The site on this target, a DUF1877 family protein from Lysobacter, posed a mixed chemical problem. It offered strand edges needing backbone hydrogen bonds, aromatic and aliphatic surfaces needing cover, and charged groups around the rim. All structures and changes in binding described here came from calculation, not experiment.

Target: MDIAGNDAFADFDWSPRVLYWSLYAMNEADLAAVVEQAFGGAELLNADYPDGTPPHRVYSEIAMHQRDTVKKIATELSRLPIASMTKTRAWVRAAHPDRELPDDFPAYIRRHASALVKFYAAASESDQVVITWWD

Starting minibinder, 65 residues: MKFKSKKGRHFLLKFPPNVKIDISDEEIAEKLLELVAEITEEFRKNGYVDAKRFIEDIKEVLERN

Predicted starting complex, target first:
Amino acid sequence: MDIAGNDAFADFDWSPRVLYWSLYAMNEADLAAVVEQAFGGAELLNADYPDGTPPHRVYSEIAMHQRDTVKKIATELSRLPIASMTKTRAWVRAAHPDRELPDDFPAYIRRHASALVKFYAAASESDQVVITWWD
Amino acid sequence: MKFKSKKGRHFLLKFPPNVKIDISDEEIAEKLLELVAEITEEFRKNGYVDAKRFIEDIKEVLERN
Repeated sequence: MDIAGNDAFADFDWSPRVLYWSLYAMNEADLAAVVEQAFGGAELLNADYPDGTPPHRVYSEIAMHQRDTVKKIATELSRLPIASMTKTRAWVRAAHPDRELPDDFPAYIRRHASALVKFYAAASESDQVVITWWD
Repeated sequence: MKFKSKKGRHFLLKFPPNVKIDISDEEIAEKLLELVAEITEEFRKNGYVDAKRFIEDIKEVLERN
């Protein structure tokens, strides 16, 4: 039975930017940077093929965090003030008036912030690496 | 919507390495890139992914390091 319990793969939608904006609006710039780091691995797998050069059929930067970095990120993410983040819609809208936000902003924040914390906590507990990309 | 423009959906994949992964090893890097591509194509097709299958497929490569 898998104690970490879960999918090795996770879809975070377009949430990284929304999570970042929420934290930044709360004056939590350090935690906002951790969220950005969580979605941008320290080591590029495709450094010799900028933009995910076509043979690999994915046109993003594809990157990885080694186990030690995963543990650091997991520790930092455990401090996310998720309940407070769900209440930042007005502040985020004021800071980014030309952006669309998710229709159910509090639920969107809670879903994706909680999933991110759980993903990295499970990876950390199991000495796993994390690969990051977009599509 | 602007944040949906170029980058798209953000994905994470976690898996246990048997040893530290040396991504300067071109064979390791190419296998991991192929893994990402296969996962991405399955997600495009189905809207979800059975990651266990993909992790088993790459275990042999990871074990060499």

The binder's strand, Arg9 to Phe15, ran between two target strands and hydrogen-bonded to both. Its first helix lay across the target's Leu45, Arg57, Ile62 and Trp133. Mutations below are always in the binder, and each variant was compared with the incumbent, the best design up to that point.

## Variant 1

Tryptophan in place of His10, alanine in place of Pro16 and aspartate in place of Glu38 made a better predicted binder, which became the incumbent. Trp10 kept histidine's strand pairing and its packing against the target's Pro16, Phe39 and Trp134, a nonpolar patch that a larger ring plausibly covered better. Asp38 gained a salt bridge to the target's Arg57, while Ala16 largely withdrew from the target's Gln128. No single mutation could be credited.

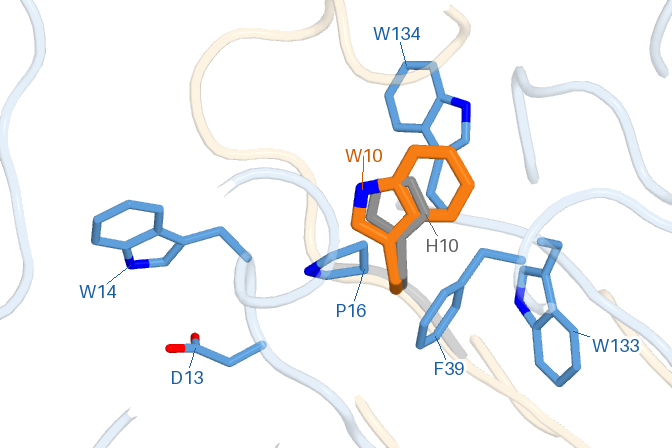
Tryptophan (orange) in place of His10 (gray), with target residues in blue, including Pro16, Phe39 and Trp134. Throughout, dashed lines are the polar contacts of just the one model drawn; the description keeps to bonds found in a majority of the models.

## Variant 2

Asparagine in place of Lys7, serine in place of Glu34 and leucine in place of Asp38 left predicted binding about the same. Asn7 traded packing on the target's Trp14 for a hydrogen bond to its Arg17, and position 34 stayed peripheral. Leu38 gave up the new salt bridge, which therefore seemed dispensable.

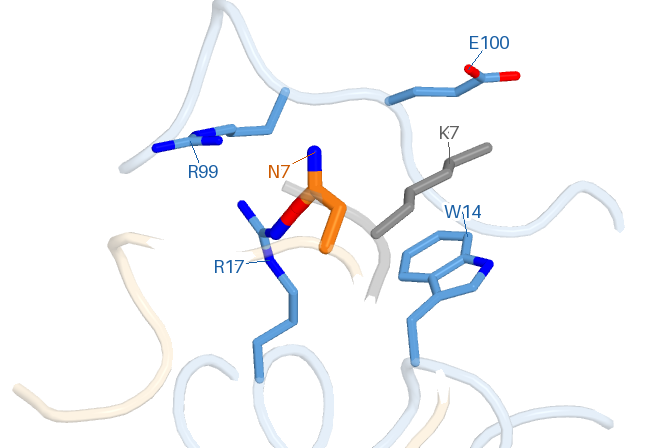
Asparagine in place of Lys7, near the target's Trp14 and Arg17.

## Variant 3

The calculation favored arginine in place of Lys7 with methionine in place of Leu35, and both were carried forward. Arg7 only grazed the target's Trp14 and Arg17, and Met35, in the first helix, just reached its Ile131. The binder's Lys4 gained a backbone hydrogen bond to the target's Arg99. Such light contacts did not clearly explain the gain.

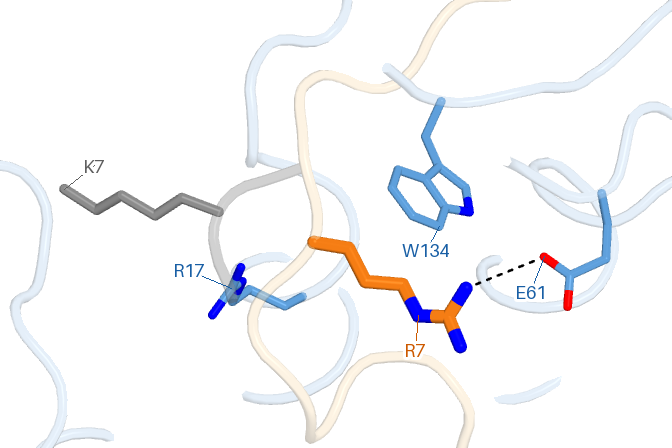
Arginine in place of Lys7, with the old binder overlaid on the new pose, near the target's Arg17, Glu61 and Trp134.

## Variant 4

Serine in place of Asn18, lysine in place of Val19 and lysine in place of Glu26 were neither favored nor disfavored. The two loop positions merely brushed the target's Arg67. Lys26 removed a like-charge pairing with the target's Asp48, suggesting that this repulsion had cost little.

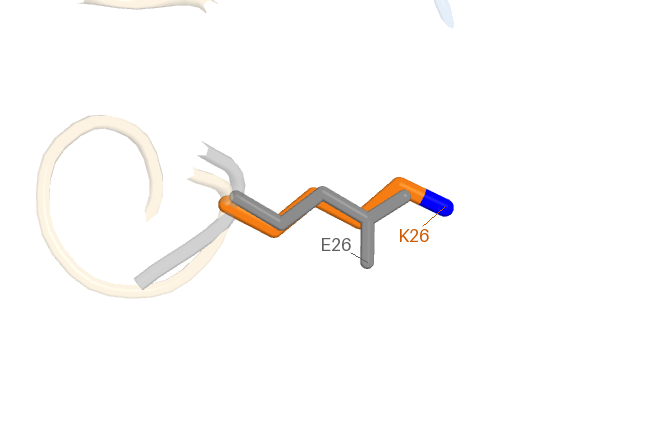
Lysine in place of Glu26, with no target residue close enough to draw.

## Variant 5

A poorer predicted binder resulted from serine in place of Phe11, asparagine in place of Ala16 and isoleucine in place of Ala37. Ser11 kept the strand pairing but lost packing on the target's Asp11 and Asp135, and probably covered its Phe9 and Trp133 less well than a ring. Asn16 added hydrogen bonds to the target's Arg67 and Ser126, and Ile37 still met its Arg57. The binder's Lys14 lost its hydrogen bond to the target's Gln128.

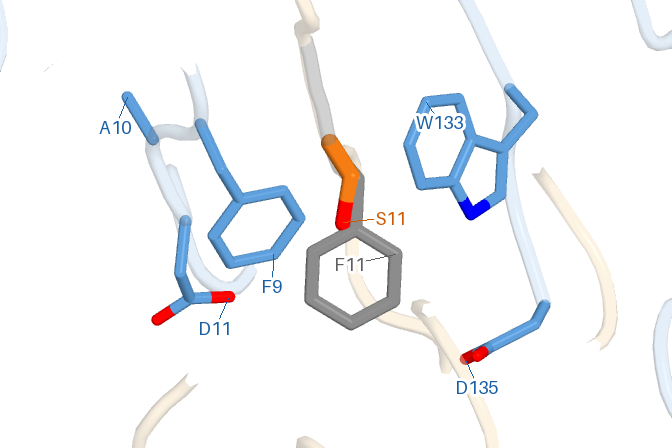
Serine in place of Phe11, among the target's Phe9, Asp11, Trp133 and Asp135.

## Variant 6

With lysine in place of Val19 and glycine in place of Ala37, predicted binding held steady. Lys19 again hardly reached the target. Gly37 loosened the helix's packing on the target's Arg57, so alanine's methyl group apparently contributed little.

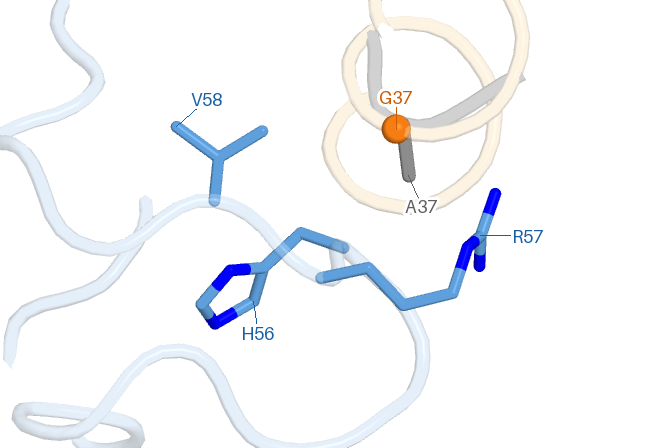
Glycine in place of Ala37, facing the target's His56, Arg57 and Val58.

## Variant 7

Glutamine in place of Gly8, alanine in place of Pro17 and leucine in place of Ile23 gave a comparable predicted binder. Gln8 settled against the target's Trp134, and Ala17 exchanged packing on its Val129 for backbone hydrogen bonds. Leu23 preserved nonpolar contact with the target's Glu43 and Leu45 and added Met64. These extra loop contacts brought no net benefit.

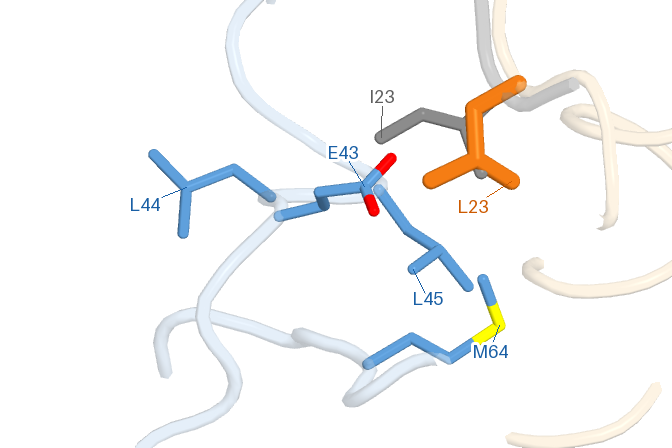
Leucine in place of Ile23, beside the target's Glu43, Leu45 and Met64.

## Variant 8

Leucine in place of Arg9, lysine in place of Phe15 and phenylalanine in place of Leu33 were strongly disfavored, and the modelled pose changed. Leu9 lost arginine's salt bridges to the target's Asp11 and Asp13 and paired instead with its Ile131, near where Phe15 had packed. Lys15 made no lasting contact, while Phe33 kept most of leucine's neighbors. Swapping polar and nonpolar character at both strand ends probably upset the register.

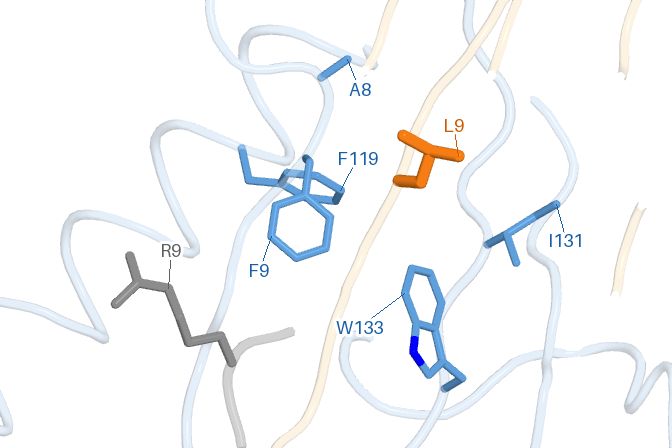
Leucine in place of Arg9, with the old binder overlaid on the new pose, near the target's Phe9, Ile131 and Trp133.

## Variant 9

Threonine in place of Ser5, methionine in place of Leu13 and leucine in place of Phe15 yielded a poorer predicted binder. Thr5 gained contact with the target's Trp134, but Met13 lost packing on its Phe9 and Ile131. Leu15 retained phenylalanine's partners, though with less surface to offer. The bond from the binder's Lys14 to the target's Gln128 also disappeared. Looser packing along the strand was a plausible cause.

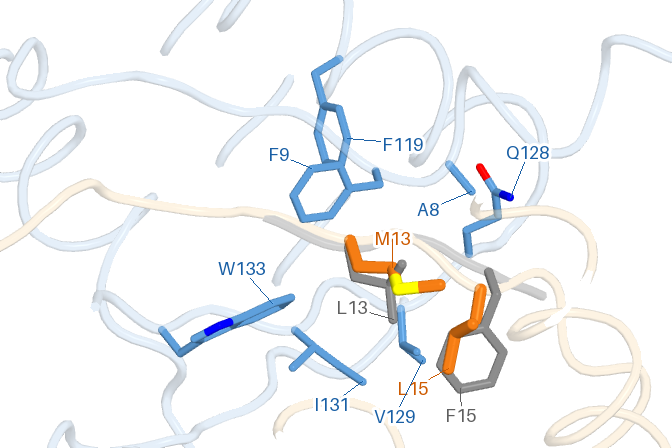
Methionine in place of Leu13 and leucine in place of Phe15, near the target's Phe9, Val129 and Ile131.

## Variant 10

The calculation was indifferent to tyrosine in place of Phe3, lysine in place of Arg9 and isoleucine in place of Glu41. Tyr3 left the target's helical patch around Tyr20 and Phe39, and Ile41 lost the salt bridge to its Arg57. Lys9 kept the bridges to the target's Asp11 and Asp13, suggesting that either positive side chain served.

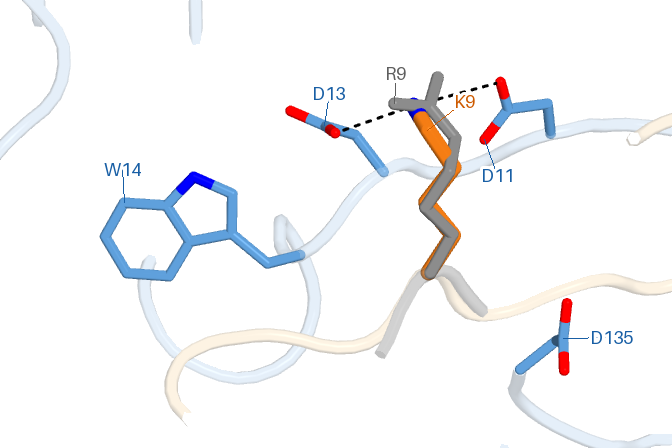
Lysine in place of Arg9, beside the target's Asp11, Asp13 and Asp135.

## Variant 11

Glycine in place of Ala37 and leucine in place of Lys59 made no appreciable difference to predicted binding. Gly37 once more only skimmed the target's Arg57, and position 59, in the second helix, stayed clear of the interface.

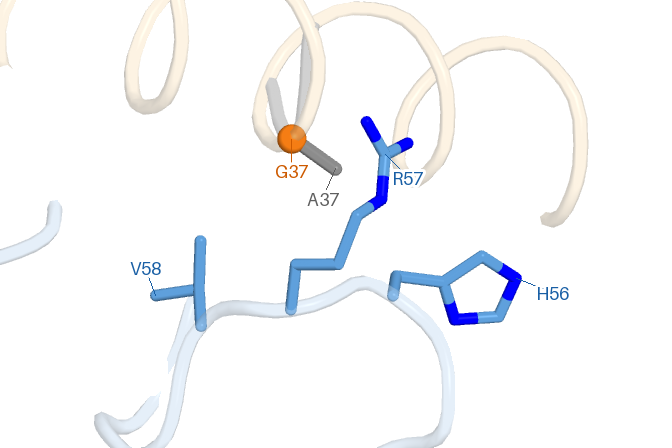
Glycine in place of Ala37, opposite the target's His56, Arg57 and Val58.

## Variant 12

Leucine in place of Phe15 with phenylalanine in place of Ile55 made a far poorer predicted binder. Leu15 still lay on the target's Val129 and Ile131, but the neighboring Lys14 again lost its bond to the target's Gln128. Phe55 pressed on the target's Ala8, which isoleucine had only brushed, and may have crowded the second helix. The contacts alone did not explain so large a drop.

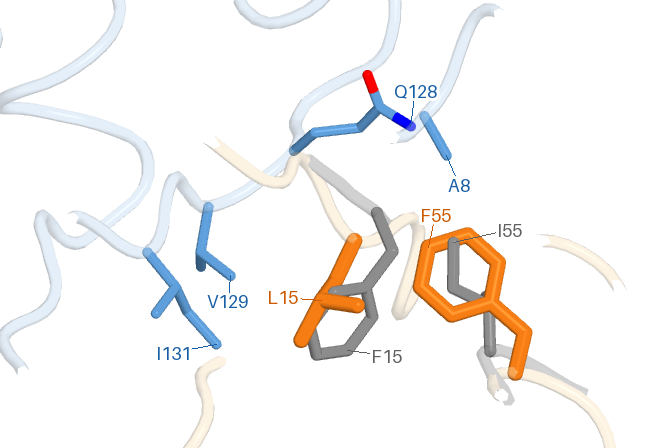
Leucine in place of Phe15 and phenylalanine in place of Ile55, near the target's Ala8, Val129 and Ile131.

## Variant 13

Serine in place of Asn18 and lysine in place of Tyr48 came out level with the incumbent in the calculation. Neither loop position held a contact with the target before or after, which fitted the result.

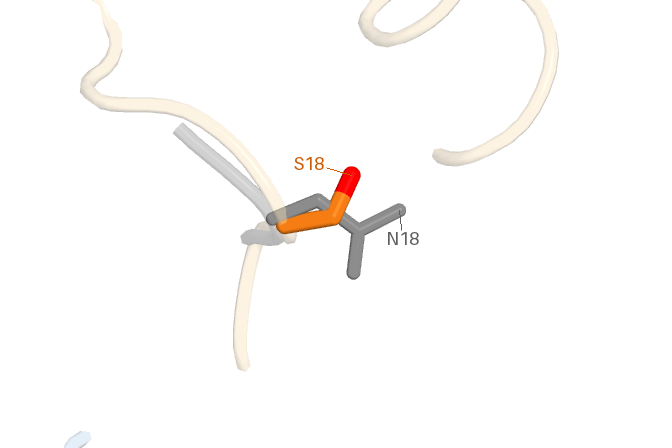
Serine in place of Asn18, with no target residue within drawing range.

## Variant 14

Lysine in place of Arg7 and glutamate in place of Asp38, both reversions, left predicted binding essentially unchanged. Lys7 only grazed the target's Arg17, and Glu38 lost the bridge to its Arg57. This hinted that the earlier gains owed more to Trp10, Ala16 or Met35.

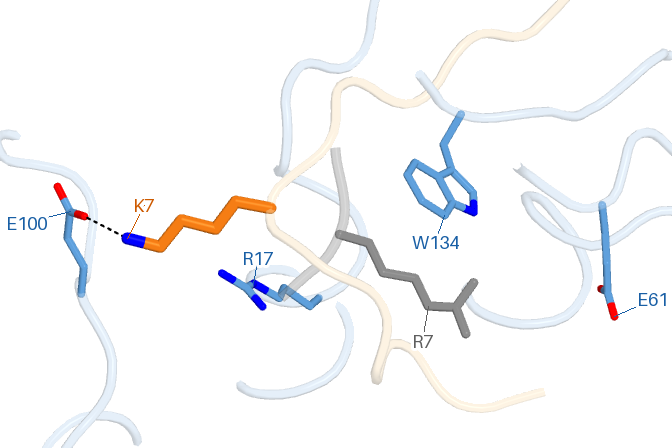
Lysine in place of Arg7, near the target's Arg17, Glu61 and Trp134.

## Variant 15

Leucine in place of Phe3, valine in place of Ala37 and lysine in place of Phe43 produced a similar predicted binder. Leu3 covered less of the helical patch, and Val37 shifted from the target's Arg57 to its His56 and Val58. Lys43 exchanged packing on the target's Phe9 for a salt bridge to its Asp11, perhaps an even trade.

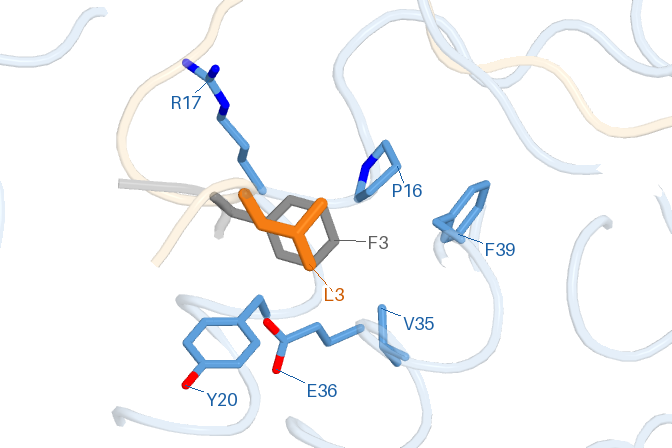
Leucine in place of Phe3, by the target's Pro16, Arg17, Glu36 and Phe39.

## Variant 16

Alanine in place of Val36 with tryptophan in place of Ala51 was disfavored by the calculation. Ala36 still faced the target's Ile62 and Trp133 but presumably filled the space less well, and the binder's nearby Thr40 lost contact with the target's Val58. Trp51, in the second helix, added packing on the target's Asp7, Ala8 and Phe9, yet its bulk may have been awkward there.

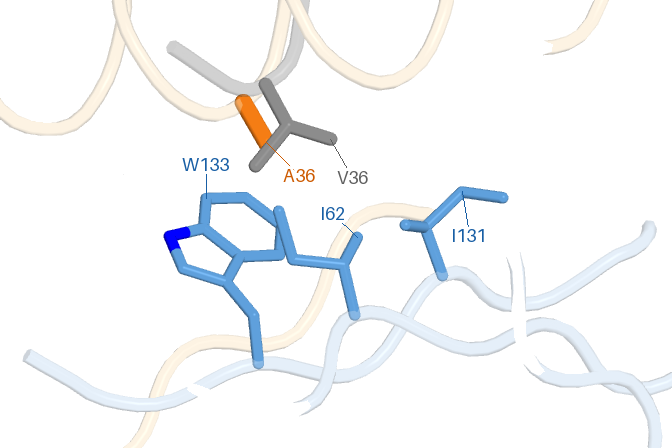
Alanine in place of Val36, against the target's Ile62, Ile131 and Trp133.

## Variant 17

Isoleucine in place of Trp10, leucine in place of Lys14 and asparagine in place of Ala37 gave a much poorer predicted binder. Ile10 kept tryptophan's partners and reached others, but lacked its broad ring. Leu14 packed as lysine had, yet could not hydrogen-bond through its side chain to the target's Gln128, and Asn37 drifted off the target's Arg57. Any of these could have contributed.

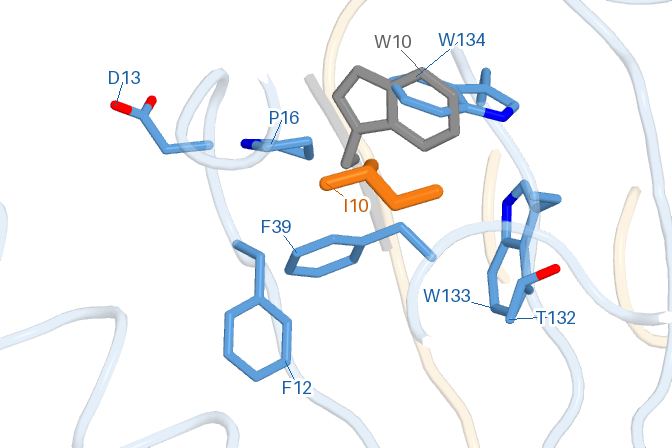
Isoleucine in place of Trp10, among the target's Phe12, Pro16, Phe39 and Trp134.

## Variant 18

The calculation disfavored asparagine in place of Lys4 with methionine in place of Phe15. Asn4 lost the backbone bond to the target's Arg99, but that had also vanished in neutral variants. Met15 was the likelier cause: it kept the target's Val129 but lost its Ile131, and the adjacent Lys14 again let go of the target's Gln128.

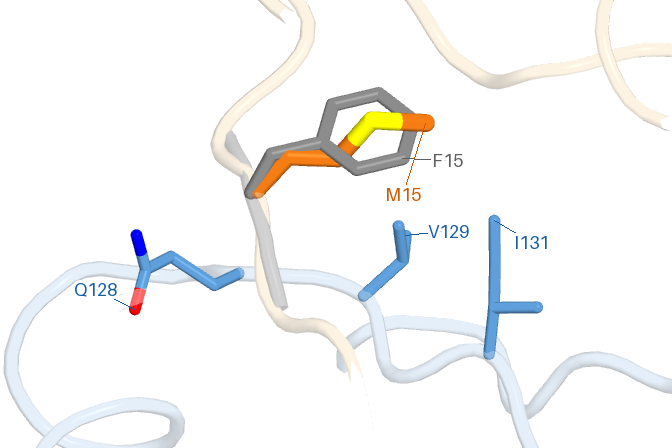
Methionine in place of Phe15, beside the target's Gln128, Val129 and Ile131.

## Variant 19

Aspartate in place of Arg7, methionine in place of Glu30 and aspartate in place of Glu34 barely moved predicted binding. Asp7 formed a salt bridge with the target's Arg17, Met30 replaced a hydrogen bond to its Tyr49 with packing, and Asp34 stayed marginal. Even charge reversal was tolerated at this edge.

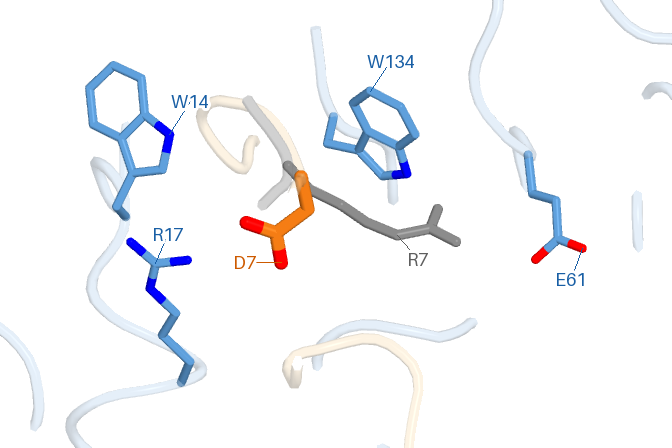
Aspartate in place of Arg7, near the target's Trp14 and Arg17.

## The resulting design

Variant 3 was the overall best, a far better predicted binder than the start, with a confidently modelled interface. It carried Arg7, Trp10, Ala16, Met35 and Asp38.

Final sequence: MKFKSKRGRWFLLKFAPNVKIDISDEEIAEKLLEMVADITEEFRKNGYVDAKRFIEDIKEVLERN

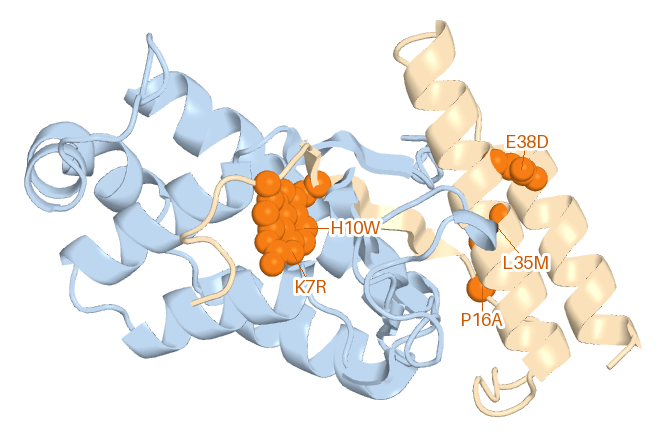
The final complex, with the target pale blue, the binder pale orange and side chains that differ from the start as orange spheres.

## What the target wanted

The predictions favored preserving the binder's central strand, though mutations were never tested singly. That meant a positive charge at 9 for the target's aspartates, tryptophan at 10, phenylalanine at 11 and 15, and leucine at 13, alongside the untested Leu12. Every variant that replaced Phe15 was disfavored, as was every one that lost the hydrogen bond from the binder's Lys14 to the target's Gln128.

On the helix, the calculation favored keeping a nonpolar side chain of valine's size at 36, while glycine, alanine or valine sufficed at 37. The N-terminal loop and the salt bridges to the target's Arg57 were tolerant, and extra rim contacts earned little. The changes to avoid, by these predictions, were shrinking the strand's aromatic side chains, swapping charged and nonpolar residues at its ends and, more tentatively, adding bulky rings at binder positions 51 or 55.